The target is a DUF4180 domain-containing protein from Actinomycetes.

Target sequence: MERWGTETVGVWDGAVLDGAGAAGDLVGAAFSVGVEWVVLPVARLGADFFALRTGVAGEIVQKCANYRLRLLVVGDISAHTAASGALRDFVREANRGRHVWFADTAADAVARLGGTPSRRPGGKAGAAAPGDD

Starting minibinder: MSEEARREILILYSFIIGYLEGKIPPPSRQLLEFFLENKEEFEEEWSKLSEEEKEEAKREAEEFYEEHKNNIRVVN

In silico complex, binder last:
């Protein structure tokens, strides 16, 4: 019998998160719907996230750790990491932690969570769509 | 503790109260655990508010929920 929240995953579908309020808006929205995990498409991150001097990315990591919120940033950030070694190091460190992870696709992010792909519930390789990518 | 952190503590506590009053959905298990591990600090900061400030914080939590419930699509 459960009186408490459940482990849930949500997808950020709001406005682009940018500027000094981005971390608060993200965490506040997660509070509002009670999700443990937020999938955040790269397209919903503003330039301030990728410019580490703004503090936006650092604050997001700090708040996620403090409030036990887990964030899955999904999408191609190679242009950003090619342009900034500091960002590349930040992403590498985040991926070694437990709270903010970067993945190329949602399937990669789910694999890090425990290997349950959501693309096609079909079972094993004998199923009709192995999707060998 | 920074002013931002204090504000976040009060916001979280107002969400917990909204849940207990049946006005906001249950928070995640991990968020509830965080609250319980720090309950005395949350209660201390909440106790510093006047009754009028407490009512305003609860109203703001409900408004925040209504504003942001569509920013995250629950897919689990």
């Amino acid at each position: 019998m459960e009186r408490w929240g459940t482990e849930t995953v949500g997808v950020w579908d709001g406005a682009v998160l940018d500027g000094a309020g981005a971390a608060g808006d993200l965490v506040g929205a997660a509070f509002s719907v009670g999700v443990e995990w937020v999938v955040l498409p790269v397209a919903r991150l503003g330039a301030d996230f990728f410019a580490l001097r703004t503090g936006v990315a650092g604050e997001i990591v700090q708040k996620c750790a403090n409030y036990r919120l887990r964030l899955l940033v999904v999408g191609d950030i190679s242009a950003h990491t090619a342009a900034s070694g500091a960002l590349r190091d930040f992403v590498r460190e985040a991926n070694r932690g437990r709270h903010v992870w970067f993945a190329d696709t949602a399937a990669d992010a789910v694999a890090r969570l425990g290997g349950t792909p959501s693309r096609r519930p079909g079972g094993k390789a004998g199923a009709a769509a192995p999707g060998d990518d | 503790m920074s002013e931002e952190a204090r504000r976040e503590i009060l916001i979280l506590y107002s969400f917990i109260i909204g849940y207990l009053e049946g006005k906001i959905p249950p928070p995640s298990r991990q968020l509830l655990e965080f609250f319980l591990e720090n309950k005395e600090e949350f209660e201390e900061e909440w106790s510093k508010l006047s009754e009028e400030e407490k009512e305003e914080a609860k109203r703001e939590a409900e408004e925040f929920y209504e504003e942001h419930k569509n920013n995250i699509r629950v897919v689990n």

All structures and binding effects here are computed predictions, not measurements.

## Variant 1

F15→V/P27→M/E33→Q changes the binder's first helix, the following loop and the second helix. The starting design has no reliable placement on the target, so the old residues have no assignable contacts. Computationally, the variant binds comparably to the start. Its placement is also uncertain, and the mutations are dropped.

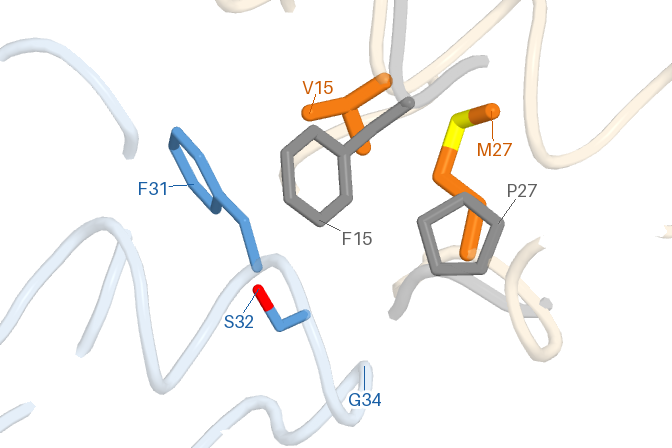
F15→V/P27→M near target F31, S32 and G34, with old side chains gray, new ones orange and target residues blue. Only one of the repeated predictions is pictured each time, with dashes for its possible hydrogen bonds; the text follows the consensus of the predictions, so the two can differ.

## Variant 2

Y19→E replaces a first-helix aromatic, with no established partner, by an acid. The mutant is expected to bind about as well as the start. It remains unplaced and is not kept.

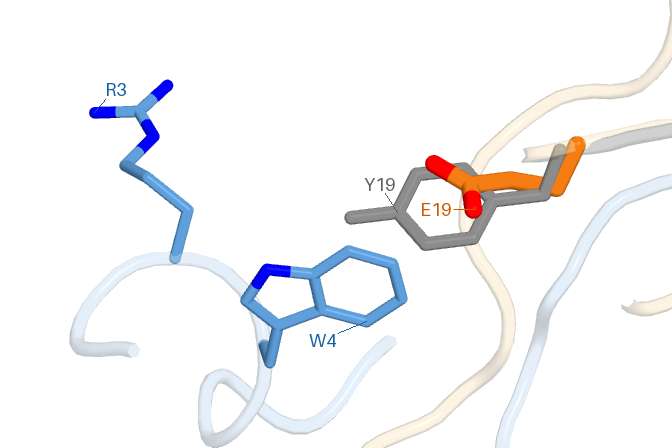
Y19→E with target R3 and W4.

## Variant 3

S28→R/N70→T/R73→M alters the loop, third helix and terminal strand, none with known contacts. Relative to the start, this variant is predicted to bind worse. Neither design docks reliably, so contacts cannot explain the loss.

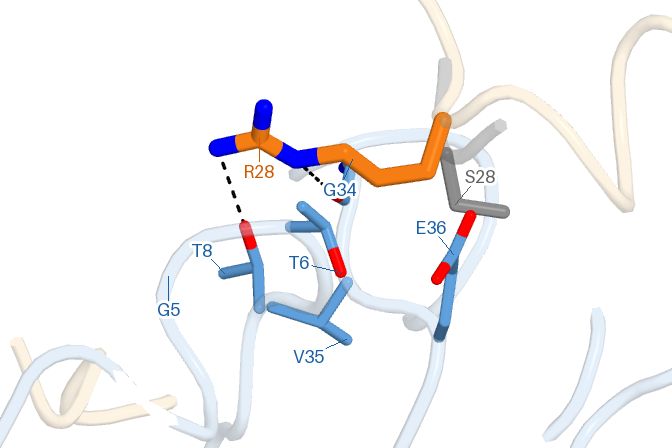
S28→R with target G34, V35 and E36.

## Variant 4

E33→M removes a second-helix charge that has no known partner. With methionine in place, modelled binding is about the same. The change brings no defined pose, and the start is retained.

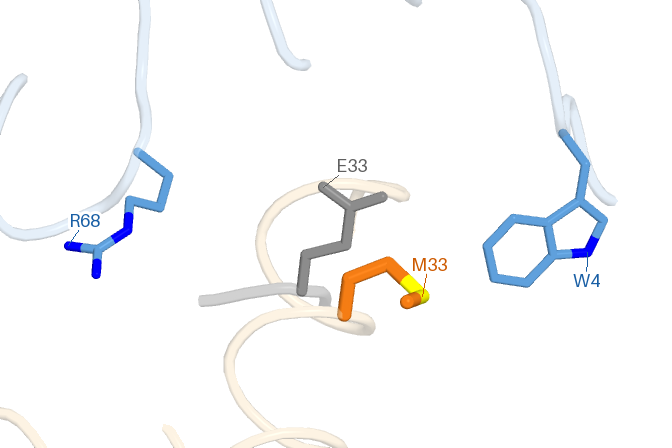
E33→M with target W4 and R68.

## Variant 5

L12→K/P26→T/E37→D changes the first helix, loop and second helix, again without contacts to go on. Computationally, binding is comparable to the start. Docking stays unresolved, and the mutations are dropped.

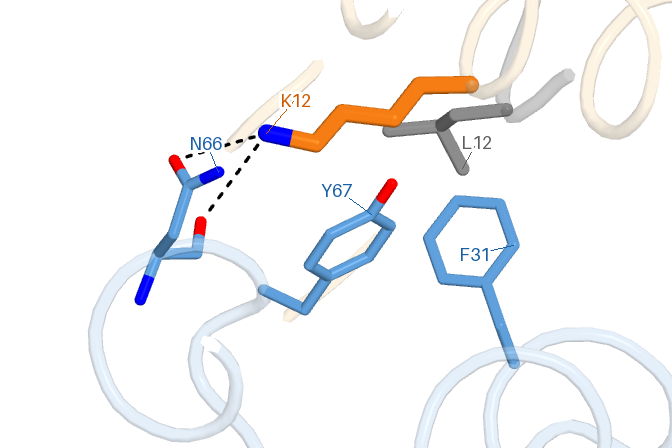
L12→K with target F31, N66 and Y67.

## Variant 6

F34→Y adds a hydroxyl to a second-helix ring whose partners are undefined. The mutant is expected to bind much as the start does. It finds no settled position and is set aside.

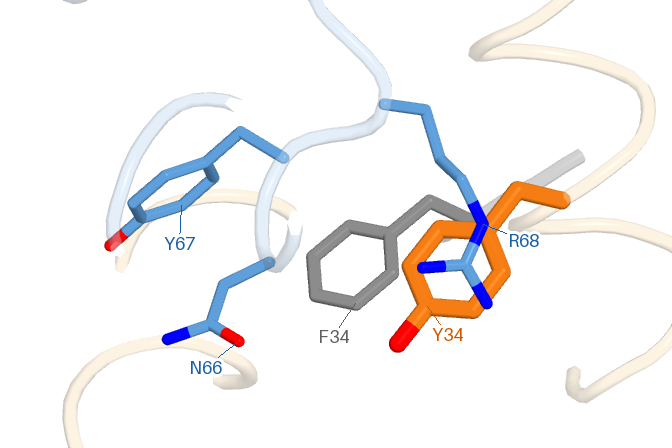
F34→Y with target N66, Y67 and R68.

## Variant 7

Y19→R/L31→F/H68→E changes a residue in each helix, none with an assigned contact. Relative to the start, it is predicted to bind about the same. Without a dependable pose, this says little about the individual positions, and the start stays.

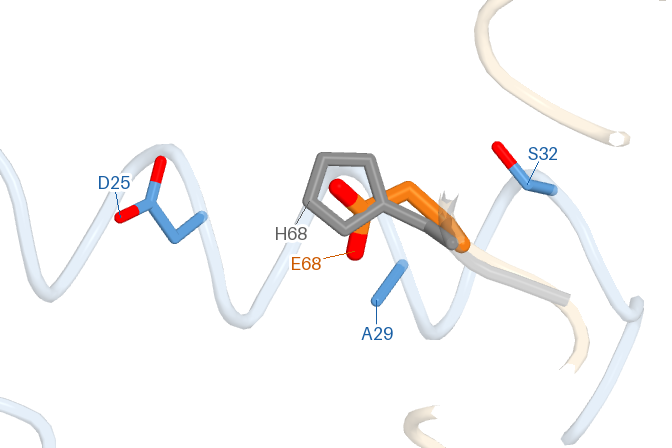
H68→E with target D25, A29 and S32.

## Variant 8

E8→F swaps a first-helix acid, with no known partner, for an aromatic ring. With phenylalanine in place, the binder is predicted to bind better. It now adopts a defined pose, with F8 against target F31 and Y67. That aromatic patch likely suits a nonpolar ring better than a carboxylate, which is costly to bury. This becomes the best design so far.

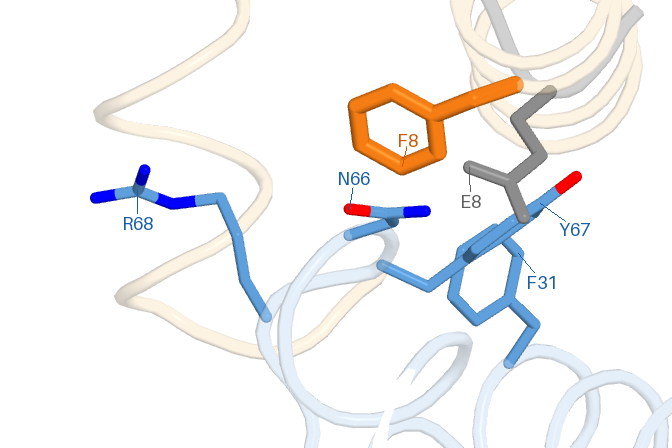
E8→F with target F31 and Y67, the earlier binder superimposed on the variant's pose.

## Variant 9

Next is F15→W/R73→E/N76→F. Binder F15 rests on target F31 and S32, R73 pairs backbone to backbone with target V11, and N76 hydrogen-bonds to the backbone of target V9. Computationally, the variant binds less well than the best design so far. The pose becomes uncertain. Added bulk, reversed charge or the lost asparagine bond could each be responsible, and all are discarded.

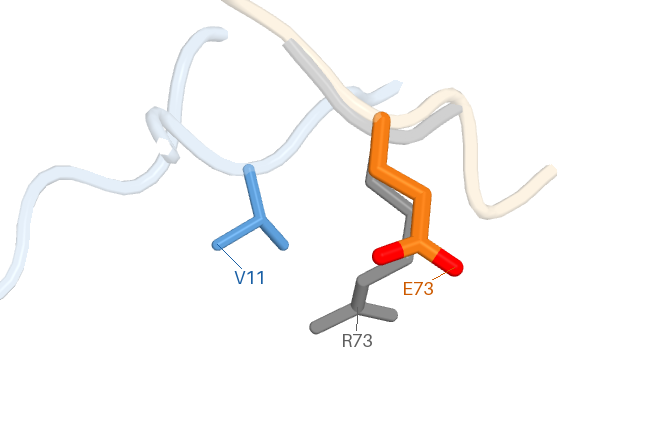
R73→E with target V11.

## Variant 10

In I11→V/Q30→V/N71→K, the old I11 touches target F31, and Q30 touches target W4 and R68. Binder N71 lies against target W12 and G14, with backbone bonds to D13 and G14. The mutant is expected to bind about as well as the best design so far. Binder V11 keeps F31, V30 meets target E36 and R68, and K71 preserves the asparagine's contacts, probably because the hydrogen bonds need only its backbone. A few contacts elsewhere lapse, and the variant is not kept.

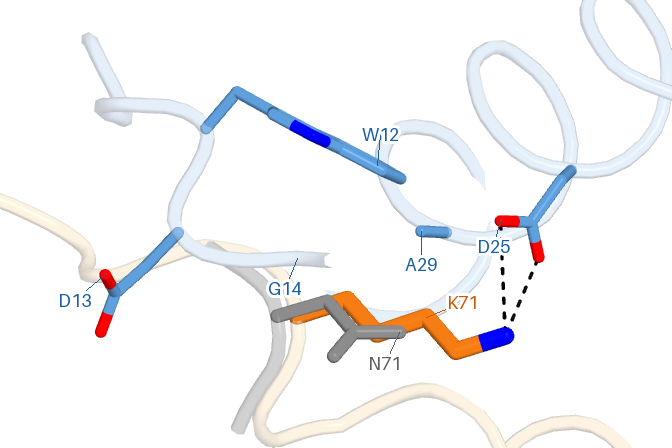
N71→K with target W12, D13 and G14.

## Variant 11

I72→L reshapes a strand residue nestled among target G10, W12, A29, A30, V33, V35 and V38. Relative to the best design so far, it is predicted to bind about the same. Leucine gives up A30 and V35 but holds the rest, suggesting that this hydrophobic pocket accepts either isomer. Isoleucine stays for now.

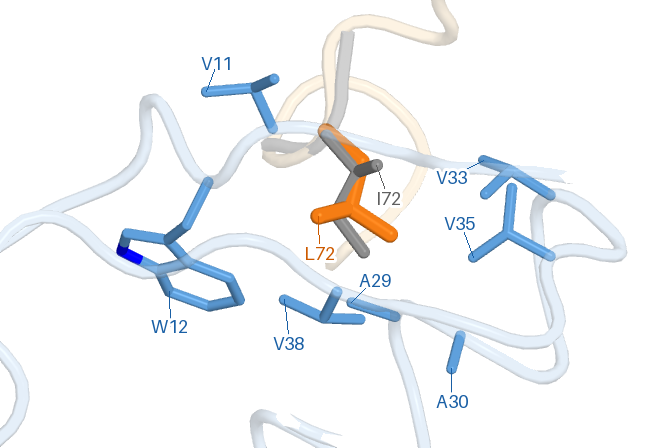
I72→L with target W12, A29, V33 and V38.

## Variant 12

Q30→T/H68→Q/N71→K replaces binder Q30, beside target W4 and R68; H68, against target D25 and A29; and N71, bonded to the target's D13–G14 backbone. With these in place, modelled binding is weaker. The binder loses its defined placement, and the variant is dropped. K71 was tolerated in variant 10, so suspicion falls on the other two mutations or the combination.

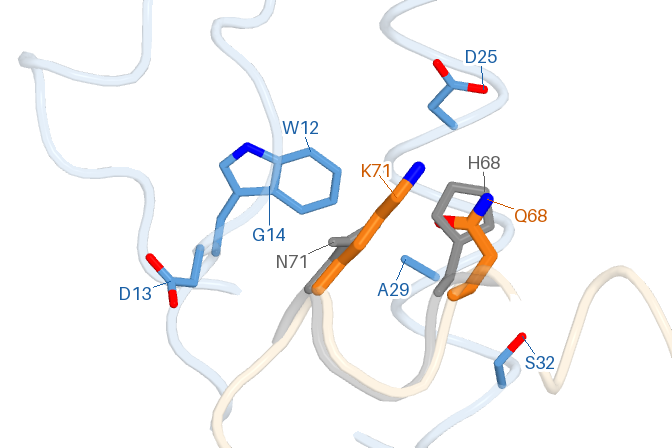
H68→Q/N71→K with target W12, D13, G14, D25 and A29.

## Variant 13

I11→V alone trims the first-helix residue touching target F31. Computationally, it binds comparably to the best design so far. Valine retains F31 and also meets target Y67, while binder E4 loses its salt bridge to target K63. Either branched hydrophobe seems adequate, and the mutation is not adopted here.

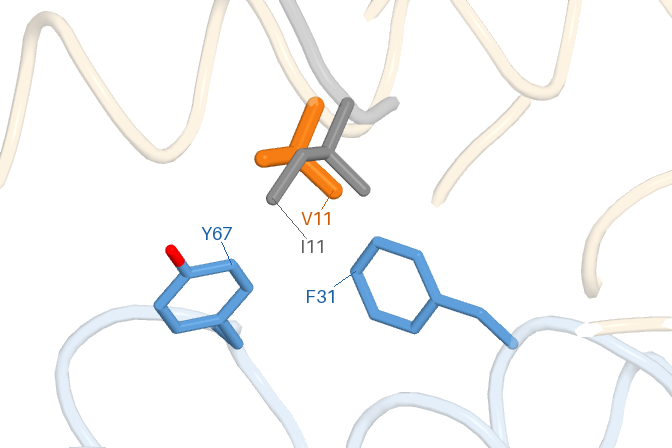
I11→V with target F31 and Y67.

## Variant 14

In R7→K/F64→Y/R73→E, the old R7 grazes target Y67, F64 covers target G28, and R73 pairs with the target's V11 backbone. The mutant is expected to bind less avidly than the best design so far. No dependable pose remains, and it is discarded. R73→E also appeared in variant 9, so it is a suspect, though a new hydroxyl could equally crowd the close approach to G28.

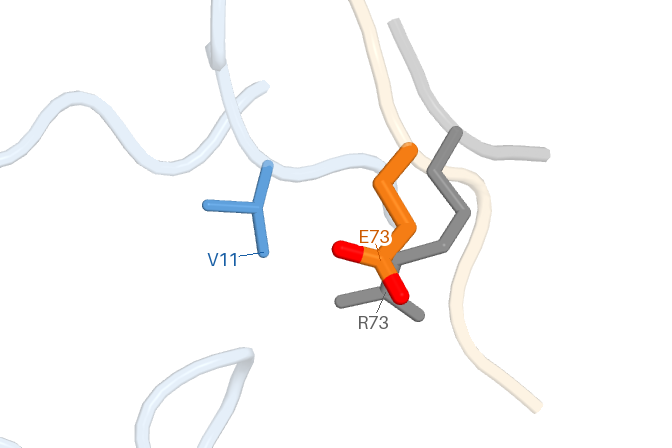
R73→E with target V11.

## Variant 15

R29→E/H68→Q/N71→K reverses the charge of binder R29, which lies against target W4. It also replaces H68, on target D25 and A29, and N71, at target W12–G14. Relative to the best design so far, it is predicted to bind worse. Docking becomes uncertain, and the variant is dropped. The shared H68→Q in variants 12 and 15 hints that the histidine ring fits the target helix better, without proving it.

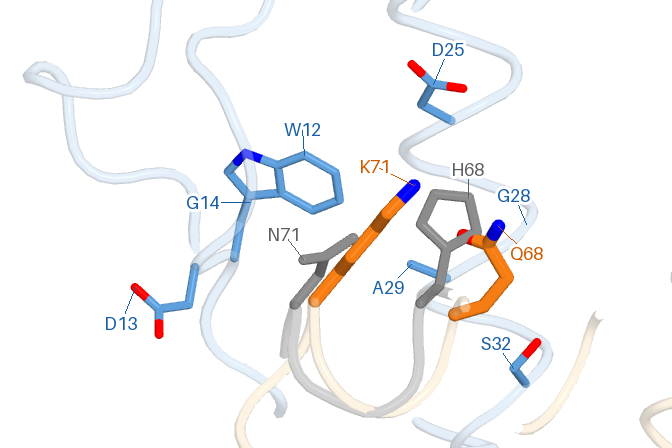
H68→Q/N71→K with target W12, D13, G14, D25 and A29.

## Variant 16

S28→D puts an acid in the binder's loop, where serine touches target E36. Predicted binding is far worse. The pose is lost, and serine stays. Repulsion from E36 is a likely cause. Arginine here was also part of a variant predicted to be weaker, so the site may need a small, neutral residue rather than an opposite charge.

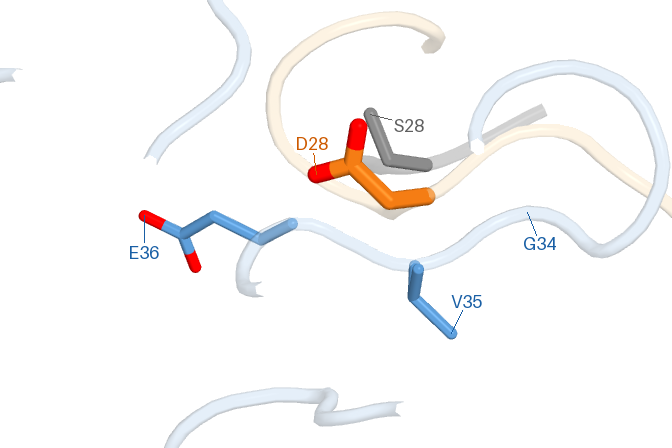
S28→D with target G34, V35 and E36.

## Variant 17

R7→F/I11→V/I72→L replaces binder R7, which only brushes target Y67; I11, on target F31; and I72, in the pocket around target W12 and V33. Computationally, the variant binds far better than the best design so far and takes its place.

The pose shifts. Binder F7 lies across target G24, V27, K63 and Y67, V11 meets target V27, F31 and Y67, and L72 remains in its pocket. Binder S28 gains a backbone bond to target G34, while F8 leaves the aromatic patch. The other two mutations were each neutral alone, which points toward F7 covering nonpolar surface that arginine left open. F7 is not tested alone, however, and the three may cooperate.

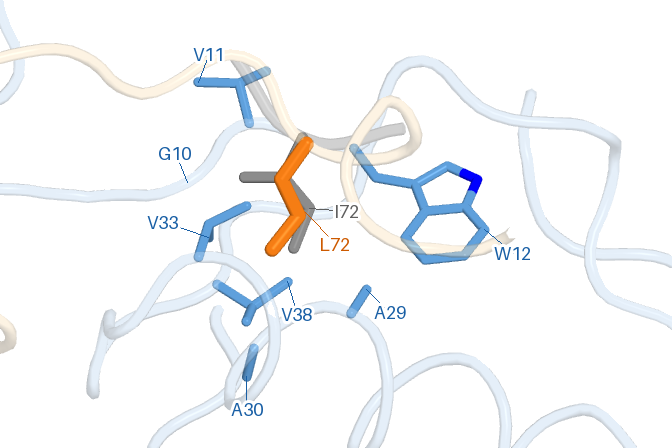
I72→L with target G10, W12, A29, V33 and V38.

## Variant 18

In V11→K/Q30→M/N76→F, the old V11 sits against target V27, F31 and Y67, Q30 meets target E36 and R68, and N76 hydrogen-bonds to target T8. The mutant is expected to bind far less avidly than the best design so far. It has no reliable placement and is discarded. Burying lysine in a hydrophobic patch is a plausible cause, but N76→F also featured in variant 9, likewise predicted to be weaker.

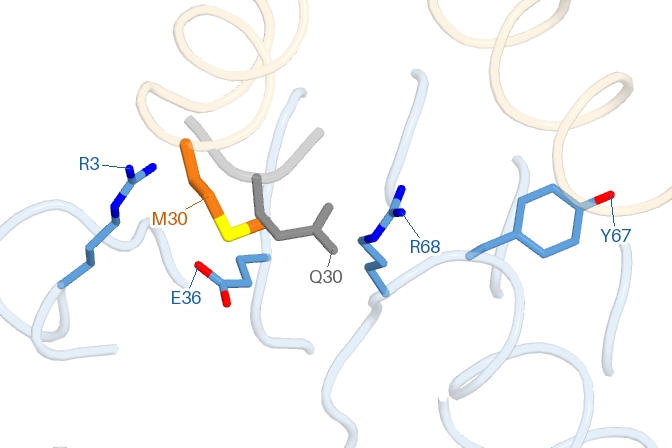
Q30→M with target E36, Y67 and R68.

## Variant 19

K23→V/Q30→T/N70→K changes binder K23 and N70, neither in steady contact with the target, and Q30, beside target E36 and R68. Relative to the best design so far, it is predicted to bind better, and it is kept.

Binder T30 keeps both neighbors and adds a hydrogen bond to E36. V23 lightly touches target S32 and V33, while K70 makes no lasting contact. Elsewhere, binder E67 no longer sits near the like-charged target D25, and some loop contacts lapse. The new hydrogen bond may help, but T30 was also in variant 12, which was predicted to be weaker, so no single mutation can be credited.

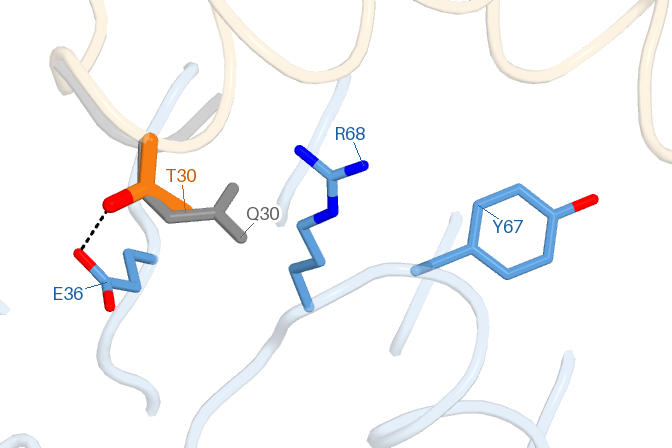
Q30→T with target E36, Y67 and R68.

## What the predictions favor

The best design overall is variant 19, carrying R7→F/E8→F/I11→V/K23→V/Q30→T/N70→K/I72→L. It has a confidently modelled interface and is predicted to bind far better than the start.

Final sequence: MSEEARFFILVLYSFIIGYLEGVIPPPSRTLLEFFLENKEEFEEEWSKLSEEEKEEAKREAEEFYEEHKKNLRVVN

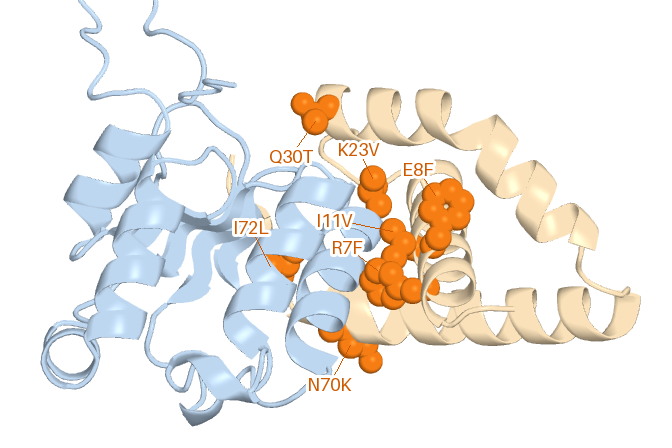
The final complex, with the target pale blue, the binder pale orange and side chains that differ from the start as orange spheres.

The predictions favor nonpolar cover for the target's V27, F31 and Y67 patch: aromatics at binder positions 7, 15 and 34, a branched hydrophobe at 11, and leucine at 31. F8 first gave a defined pose but is not a main contact in the final one. Binder F64, Y65 and H68 lay their rings along the target helix from D25 to S32, and S14 hydrogen-bonds to target S32.

The binder's terminal strand pairs with the target's V9–V11 backbone, extended by backbone bonds from position 71, where asparagine or lysine serves. Leucine or isoleucine at 72 fills the pocket beside target W12, and binder V74 and V75 add nonpolar contact. Polar partners suit the target's charges: binder T30 with target E36, binder E37 with target R68, and binder R73 with target E2.

The clearest thing to avoid is an acid at binder position 28, where small, neutral serine is favored. With less certainty, since these changes came in combinations, the predictions also disfavor lysine at 11, glutamine at 68, phenylalanine at 76 and giving up the arginine at 73.